User: The target is a DUF4440 domain-containing protein from Microbacteriaceae: MTTRDDQGRSVDQAQEALHEAMRGGDVSHLRELLYEGLAFELPGESVIGRAADLDAHASGATRFDKLSELHRSTLEHDGHGRTSSLVDIVVFDGGHRIEARMMYRRYWSIIEGRWQVVAGSAEPSA
The starting antibody Fv is: VH: QVQLVESGGNVVQPGRSLRLSCTASGFTFSDYTMHWVRQAPDKGLEWVAIIIYRVDIKFYADSVKGRFTISRDNSKDTLYLQMNSLRAEDTAVYYCAKGYKGRGPYYYMDVWGQGTTVTVSS VL: DIQMTQSPSTLSASVGDRVTITCRASQSVYDLLAWYQQKPGKAPKLLIYKASNLQSGVPSRFSGSGSGTEFTLTISGLQPDDFATYYCQQAEPPSTFGQGTKVEIK

In silico complex, binder last:
Amino acid sequence: MTTRDDQGRSVDQAQEALHEAMRGGDVSHLRELLYEGLAFELPGESVIGRAADLDAHASGATRFDKLSELHRSTLEHDGHGRTSSLVDIVVFDGGHRIEARMMYRRYWSIIEGRWQVVAGSAEPSA
Amino acid sequence: QVQLVESGGNVVQPGRSLRLSCTASGFTFSDYTMHWVRQAPDKGLEWVAIIIYRVDIKFYADSVKGRFTISRDNSKDTLYLQMNSLRAEDTAVYYCAKGYKGRGPYYYMDVWGQGTTVTVSS
Amino acid sequence: DIQMTQSPSTLSASVGDRVTITCRASQSVYDLLAWYQQKPGKAPKLLIYKASNLQSGVPSRFSGSGSGTEFTLTISGLQPDDFATYYCQQAEPPSTFGQGTKVEIK
Repeated sequence: MTTRDDQGRSVDQAQEALHEAMRGGDVSHLRELLYEGLAFELPGESVIGRAADLDAHASGATRFDKLSELHRSTLEHDGHGRTSSLVDIVVFDGGHRIEARMMYRRYWSIIEGRWQVVAGSAEPSA
Repeated sequence: QVQLVESGGNVVQPGRSLRLSCTASGFTFSDYTMHWVRQAPDKGLEWVAIIIYRVDIKFYADSVKGRFTISRDNSKDTLYLQMNSLRAEDTAVYYCAKGYKGRGPYYYMDVWGQGTTVTVSS
Repeated sequence: DIQMTQSPSTLSASVGDRVTITCRASQSVYDLLAWYQQKPGKAPKLLIYKASNLQSGVPSRFSGSGSGTEFTLTISGLQPDDFATYYCQQAEPPSTFGQGTKVEIK
């Protein structure tokens, strides 16, 4: 299982560390895994950056009660990578419990010796 | 009007190099993921390479990895494919193609150029 | 790599026919599938994205369906402009295309 010490070894391990940080609301670890210039596309084509994502976790506006990965696909090339994850989530947001199956697609680069997400998207899946 | 125009195709001997260019207009070039796709004579489509919008992330088909390099110059709205160590199997029409903004930088190619022809023969 | 297999390879049809082209993936591609039309000497044209979404400007006689490993492109009421070769694409890098289906006049 991926730890903070192992997160920089492969994009697969970094993806696992990211999901663990999301499950636990670990803002410190999320900051290490997300590039400062992150551009992440939400459903409906809106884009958020790292600061907005970290603020949602830090404030408790977003809390994952469940994040279960059903499938993962990775590609790694010369310090760059992509990950695709099909995930069942239960998120508590603004007093509402929301259940969804999501496809997360992320592009990663090694930056300052660490795998960091630089771009990606999330959208509902059937 | 979104438009892509490829150039640089030529007839060359195996082992030589070529650089293809694709000039874009009608959209904010830097906001879009770009692709190269090729089609050998009387054959189907083969994806070649992708460069992700706003970041310098690139992926290649196994058949060209190590020999081809995709790049872009956002100041000139131009996409490039540097093709080294060319082989007979690289003979094809090469298309550049624009990805969707906002549908993930790696998905679908909604606008294609007219293509430029590369022939590699001894 | 994910292999995409189209059937049939060639299809003969008349104007007005309903035609169906299938695309099978060697492993699940979920809904990450597109369909393209290509006429001789021309670049491909996007028809369908995300398995079932019609691209802007494409006639409504084109429709797509499926998920996972089995996908279908349907043309309802074939028109003279529809005689072409059709390709499916799984879009995740490294992206792959089916071998193509040529739709010919009967």
Where do they meet?

Model: Mostly on the target's beta strands, around Leu75, Arg82, Arg105 and Tyr107. HC and LC mark the binder's heavy and light chains, with every chain numbered sequentially. All structures and binding changes here are computed, and none is confirmed by measurement.

User: HC Ile52 rests against target Tyr107, and HC Gly104's backbone hydrogen-bonds to target Glu41. True or false: HC I52L with HC G104A boosts affinity.

Model: False; predicted affinity falls. No reliable binding mode emerges, so the cause is unclear.

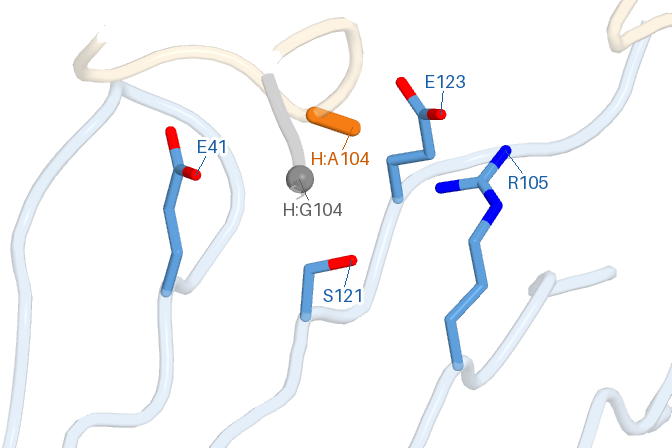
HC G104A near target Glu41 and Arg105, with the old side chain gray, the new orange and target residues blue. Each close-up shows one of several predicted models, with close polar atoms joined by dashes; some don't hold up in repeat predictions, and the text doesn't count them.

User: HC Phe59 contacts target Leu75, Gly81, Arg82 and Tyr107, while LC Pro93's backbone bonds to Arg82. Do HC F59H and LC P93V improve or spoil binding?

Model: They spoil predicted binding badly, leaving no dependable placement. Losing phenylalanine's nonpolar face or proline's rigidity could be responsible.

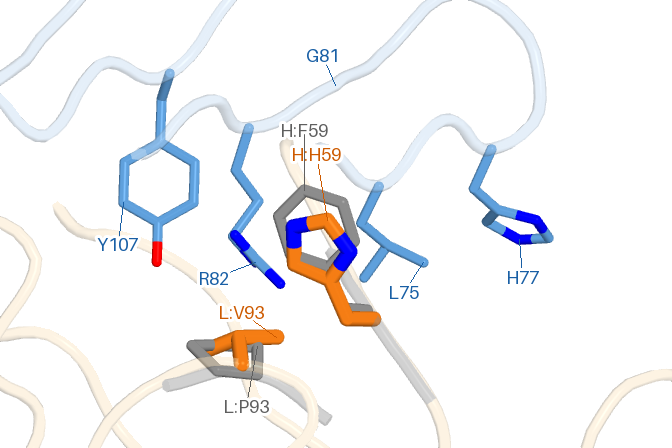
HC F59H and LC P93V, overlaid on the parent pose by target Leu75 and Arg82.

User: HC Tyr106 has no stable contact; LC Glu92 salt-bridges target Arg82 and Arg105 and hydrogen-bonds Ser84. True or false: HC Y106N with LC E92Y binds less tightly than the parent sequence.

Model: True, far less in the model, which cannot place it confidently. Tyrosine cannot replace those salt bridges, though either substitution may contribute.

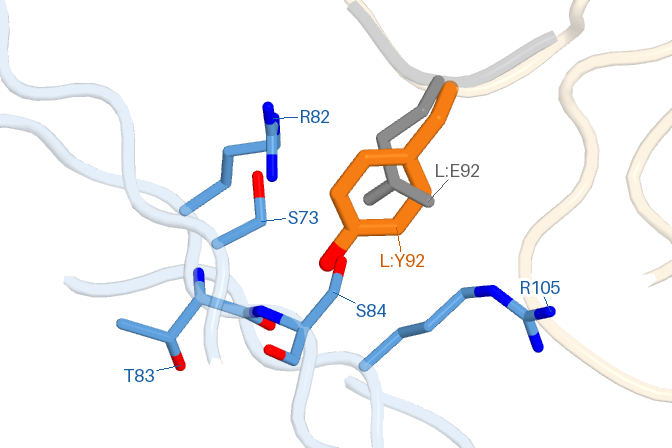
LC E92Y, overlaid on the parent pose by target Arg82, Ser84 and Arg105.

User: Is HC F59R with HC Y106S, replacing the same two aromatics, a stronger binder?

Model: No, it is predicted to be much weaker, with no settled pose. Arginine would bring positive charge near target Arg82, a plausible clash.

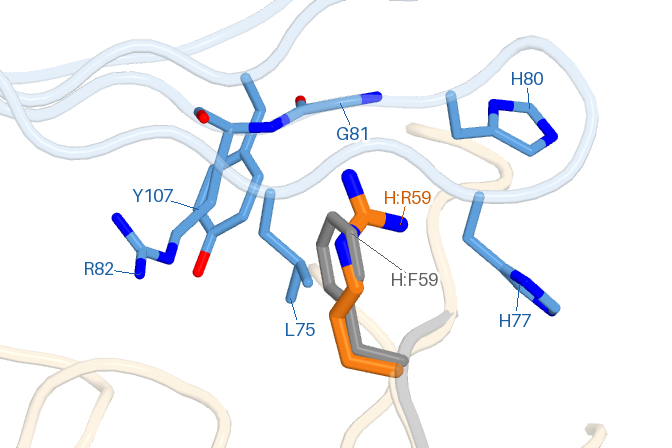
HC F59R, overlaid on the parent pose by target Leu75, Arg82 and Tyr107.

User: HC Tyr53 grazes target Ala39, and HC Tyr107 grazes target Arg105. How would HC Y53R with HC Y107R fare?

Model: Likely far worse, and its placement is uncertain. Such faint contacts explain little, though target Arg105 might repel an arginine.

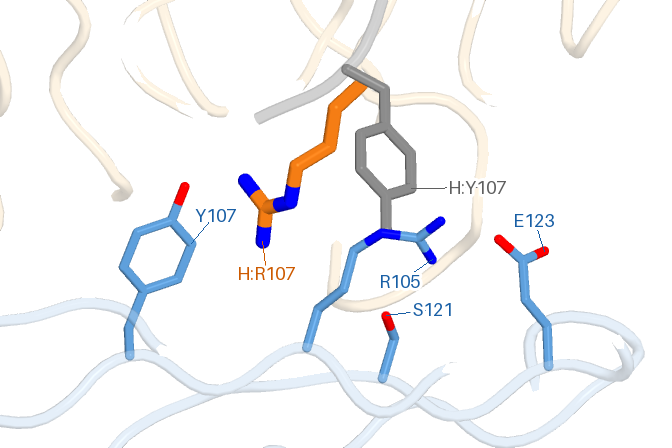
HC Y107R, overlaid on the parent pose by target Arg105 and Tyr107.

User: HC Arg103 only brushes target Glu41 and Glu45. Any penalty from HC R103H?

Model: None; it's a predicted bonus, and this candidate becomes the parent sequence. HC His103 lies against target Glu41 and Ala119, its backbone hydrogen-bonding Glu41. The compact ring probably seats better than a long, flexible arginine.

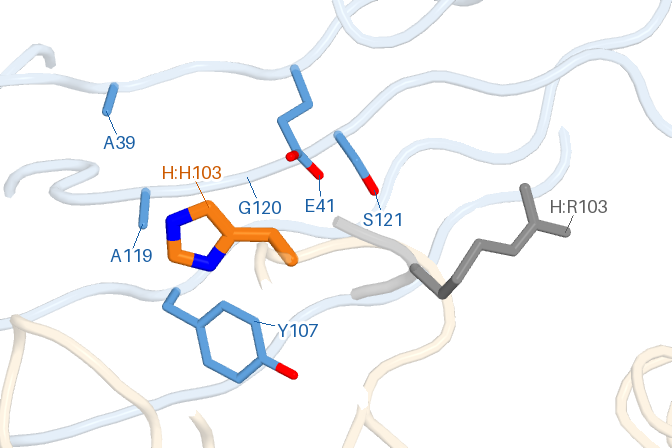
HC R103H by target Glu41 and Ala119, with the old binder overlaid on the new pose.

User: HC Ile57 contacts target His80 and Tyr107; HC Tyr106 still lacks a steady partner. True or false: HC I57L with HC Y106F raises affinity.

Model: False; computed affinity drops steeply, with no credible pose. Both changes are conservative, so isoleucine's branching or tyrosine's hydroxyl may matter.

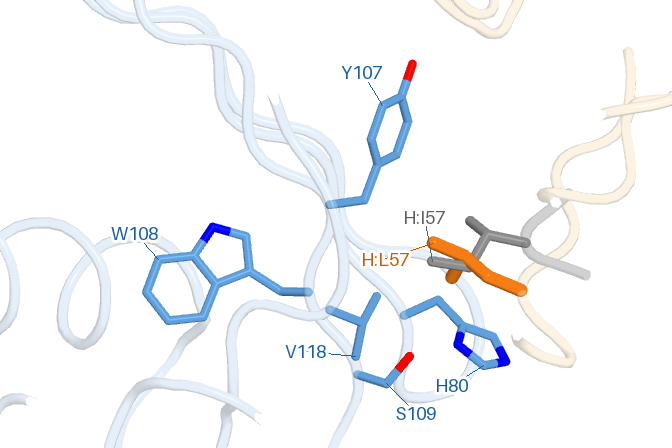
HC I57L near target His80, Tyr107 and Val118.

User: HC Pro105 now has no lasting contact. Does HC P105F help or hurt?

Model: It hurts predicted binding, although the ring reaches target Tyr107, Ala119, Gly120 and Ser121. The contacts don't explain this; perhaps this version of the loop accommodates the ring poorly.

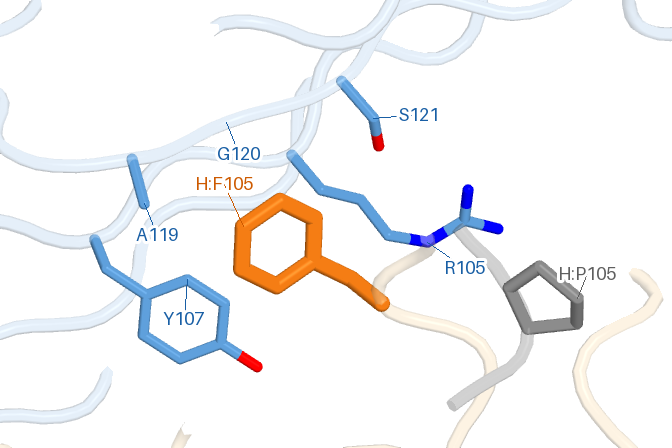
HC P105F by target Tyr107 and Ala119, with the old binder overlaid on the new pose.

User: HC Ile52 touches target Tyr107. HC Tyr107 now hydrogen-bonds that residue and leans on it and target Arg105. True or false: HC I52V with HC Y107W binds less tightly.

Model: False; it is modelled as tighter, and both carry forward. Valine keeps its contact, while tryptophan keeps the hydrogen bond and reaches target Leu75. Target Arg82 trades a backbone bond from LC Pro93 for one from HC Pro105. The larger ring may fill space better, but neither substitution is isolated.

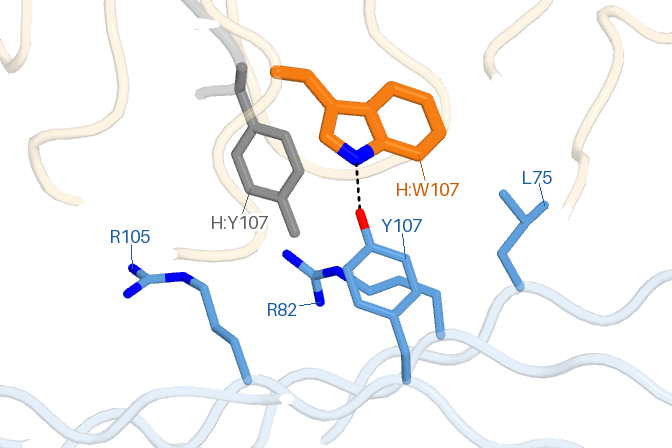
HC Y107W among target Leu75, Arg82, Arg105 and Tyr107.

User: Besides that bond, HC Pro105 contacts target Arg105, as does LC Leu32. Is HC P105E with LC L32V stronger than the parent sequence?

Model: No, weaker by prediction. The glutamate sits near target Glu123, valine scarcely reaches Arg105, and HC Tyr106 loses a hydrogen bond it had formed with Glu123. Charge repulsion and thinner packing are plausible causes.

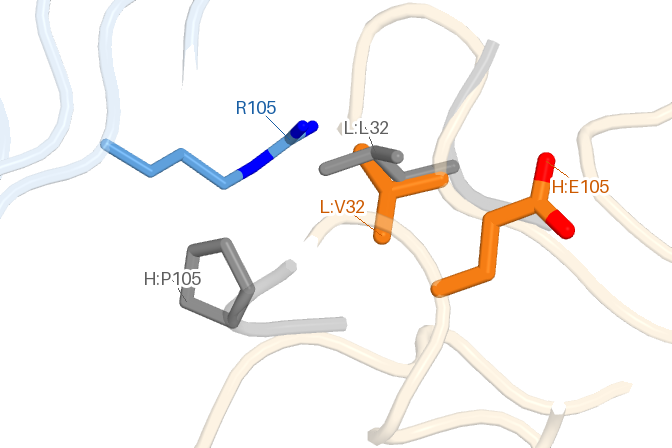
HC P105E and LC L32V by target Arg105, with the old binder overlaid on the new pose.

User: LC Leu32 rests on target Arg105, and LC Pro94 skims target Leu75. How would LC L32E with LC P94L do?

Model: Likely worse, despite a new salt bridge to Arg105 and closer contact with Leu75. LC Pro93 loses its packing against target Arg82, but the contacts offer no clear explanation.

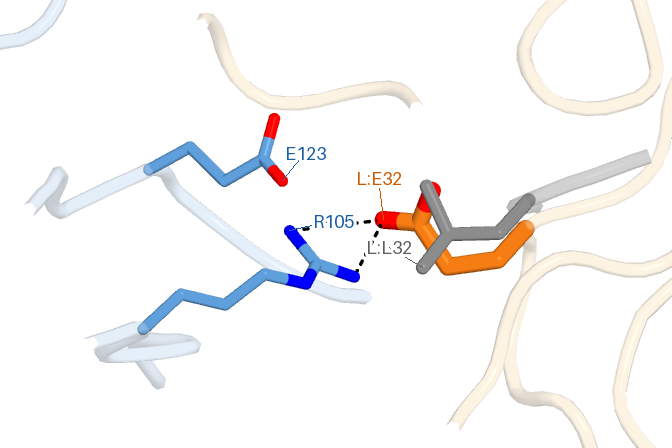
LC L32E near target Arg105 and Glu123.

User: HC Gly104 and HC Pro105 make backbone bonds to target Glu41 and Arg82, respectively. Any penalty from HC G104L with HC P105F?

Model: None; the model shows a gain, and both join the parent sequence. Leucine nestles against target Tyr107 and bonds to it through the backbone. Phenylalanine keeps the Arg82 bond and spreads across target Arg105 to Tyr107 and Ala119 to Ser121. Since HC P105F alone fared worse earlier, its value probably depends on neighbours such as HC Leu104 or HC Trp107.

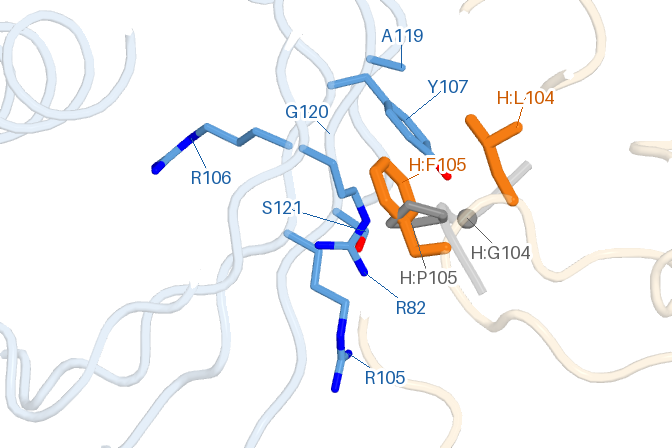
HC G104L and HC P105F by target Arg82, Arg105, Tyr107 and Ala119.

User: True or false: replacing those same residues through HC L104D and HC F105K boosts affinity.

Model: False; expected affinity plunges, and no trustworthy pose remains. Lysine near target arginines, in place of a broadly packed ring, is a likely contributor.

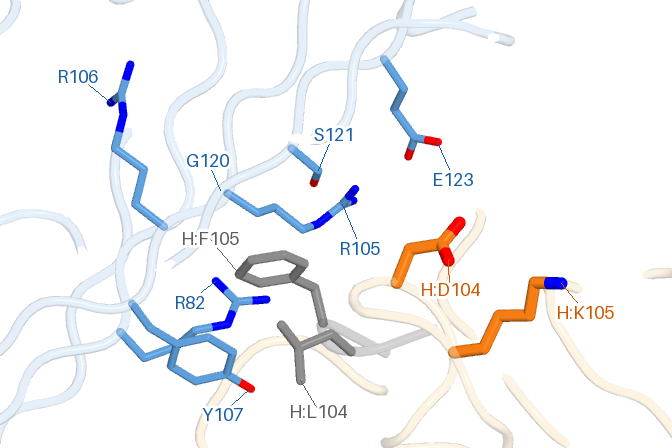
HC L104D and HC F105K, overlaid on the parent pose by target Arg82, Arg105 and Tyr107.

User: HC Arg54 lightly touches target Ala39 and Ala119; HC Tyr106 contacts target Arg105 and hydrogen-bonds Glu123. Do HC R54S and HC Y106F improve or spoil binding?

Model: They spoil it severely in the prediction, leaving the pose unresolved. Phenylalanine lacks the hydroxyl for that bond. Every HC Tyr106 replacement so far fares badly, though always alongside another substitution.

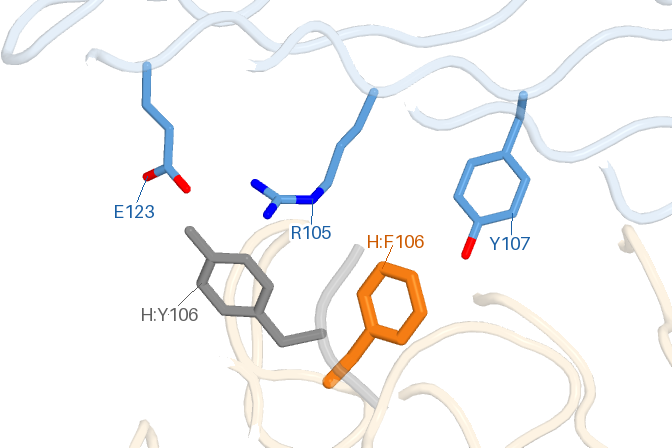
HC Y106F, overlaid on the parent pose by target Arg105 and Glu123.

User: HC Leu104 sits on target Tyr107, and LC Tyr30 on target Leu86 and Met103. True or false: HC L104F with LC Y30V binds less tightly.

Model: True, as modelled. Phenylalanine adds target Ala39, Glu41 and Ala119, but valine misses Leu86, and HC Phe105 loses its bond to target Arg82. Those losses may outweigh the gains.

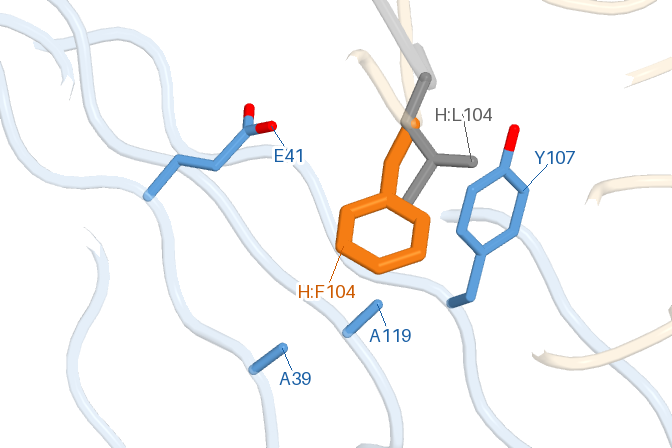
HC L104F among target Ala39, Glu41, Tyr107 and Ala119.

User: From that same HC Leu104, and LC Pro94 at the edge of target Leu75, is HC L104D with LC P94K stronger?

Model: No, about equivalent in the model, so the parent sequence stays. Aspartate keeps the backbone bond to target Tyr107 without the packing, and lysine lies against Leu75. Aspartate thus seems tolerable, which points to HC F105K in the earlier collapse.

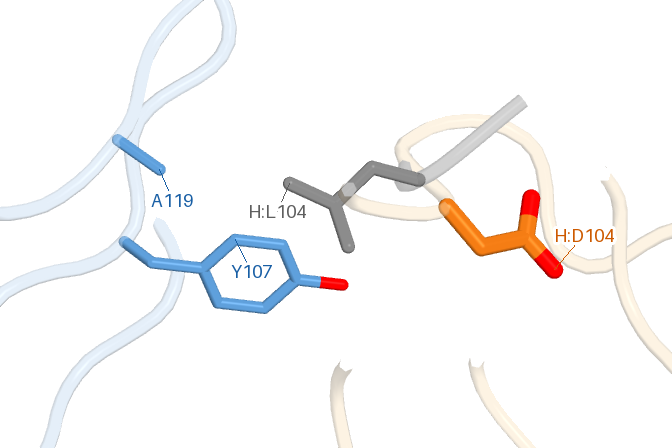
HC L104D near target Tyr107 and Ala119.

User: HC Val55 contacts target Val118, and LC Leu32 now hardly reaches target Arg105. How would HC V55M with LC L32M fare?

Model: Likely better, and both are kept. HC Met55 spans target Tyr35, Ile111 and Val118, LC Met32 restores packing on Arg105, and HC Arg54 gains hydrogen bonds to the backbones of target Gly37 and Val118. Methionine's flexible reach plausibly suits both spots, though their shares are unknown.

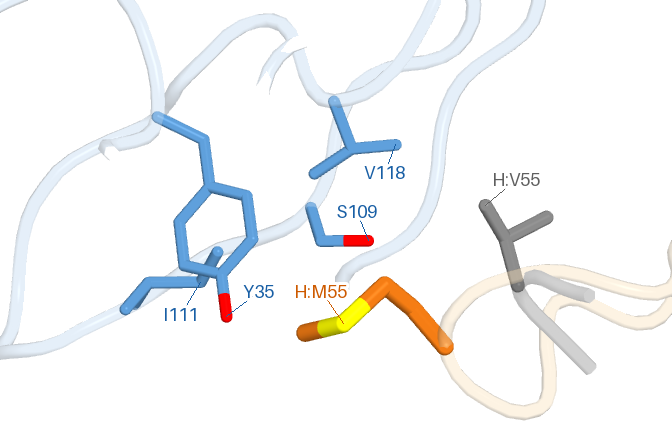
HC V55M among target Tyr35, Ile111 and Val118.

User: Which candidate is best overall?

Model: That last one, predicted to bind far better than the start, with a confidently modelled interface. It carries HC I52V, V55M, R103H, G104L, P105F and Y107W, plus LC L32M: VH: QVQLVESGGNVVQPGRSLRLSCTASGFTFSDYTMHWVRQAPDKGLEWVAIIVYRMDIKFYADSVKGRFTISRDNSKDTLYLQMNSLRAEDTAVYYCAKGYKGHLFYWYMDVWGQGTTVTVSS VL: DIQMTQSPSTLSASVGDRVTITCRASQSVYDMLAWYQQKPGKAPKLLIYKASNLQSGVPSRFSGSGSGTEFTLTISGLQPDDFATYYCQQAEPPSTFGQGTKVEIK

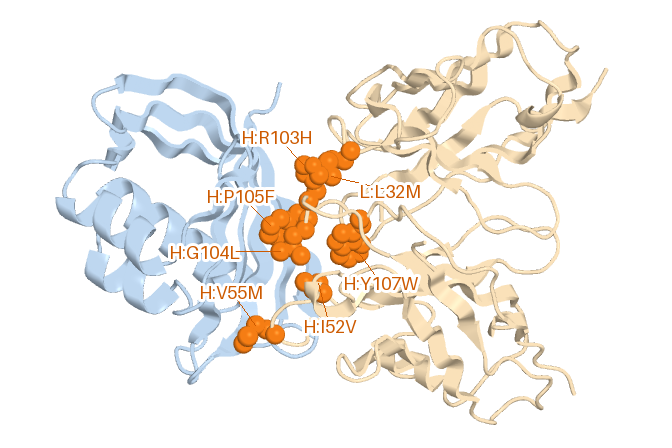
The final complex, target pale blue and binder pale orange, with side chains changed from the start as orange spheres.

User: What does this target want from a binder?

Model: The predictions favor nonpolar and aromatic cover around target Tyr107, from HC Val52, Ile57, Phe59, Leu104 and Phe105, with a hydrogen bond from HC Trp107. HC Phe105 appears to need suitable neighbours, while HC position 104 seems more forgiving. At the margins, they favor long nonpolar side chains at HC 55 and LC 32, and an aromatic at LC 30.

The favored polar anchors are LC Glu92 for target Arg82 and Arg105, HC Tyr106 and LC Lys50 for target Glu123, and HC Arg54 for the target backbone. The predictions argue against removing these, or placing charge at HC 59 or 105 or arginine at HC 107, though that evidence comes from paired substitutions.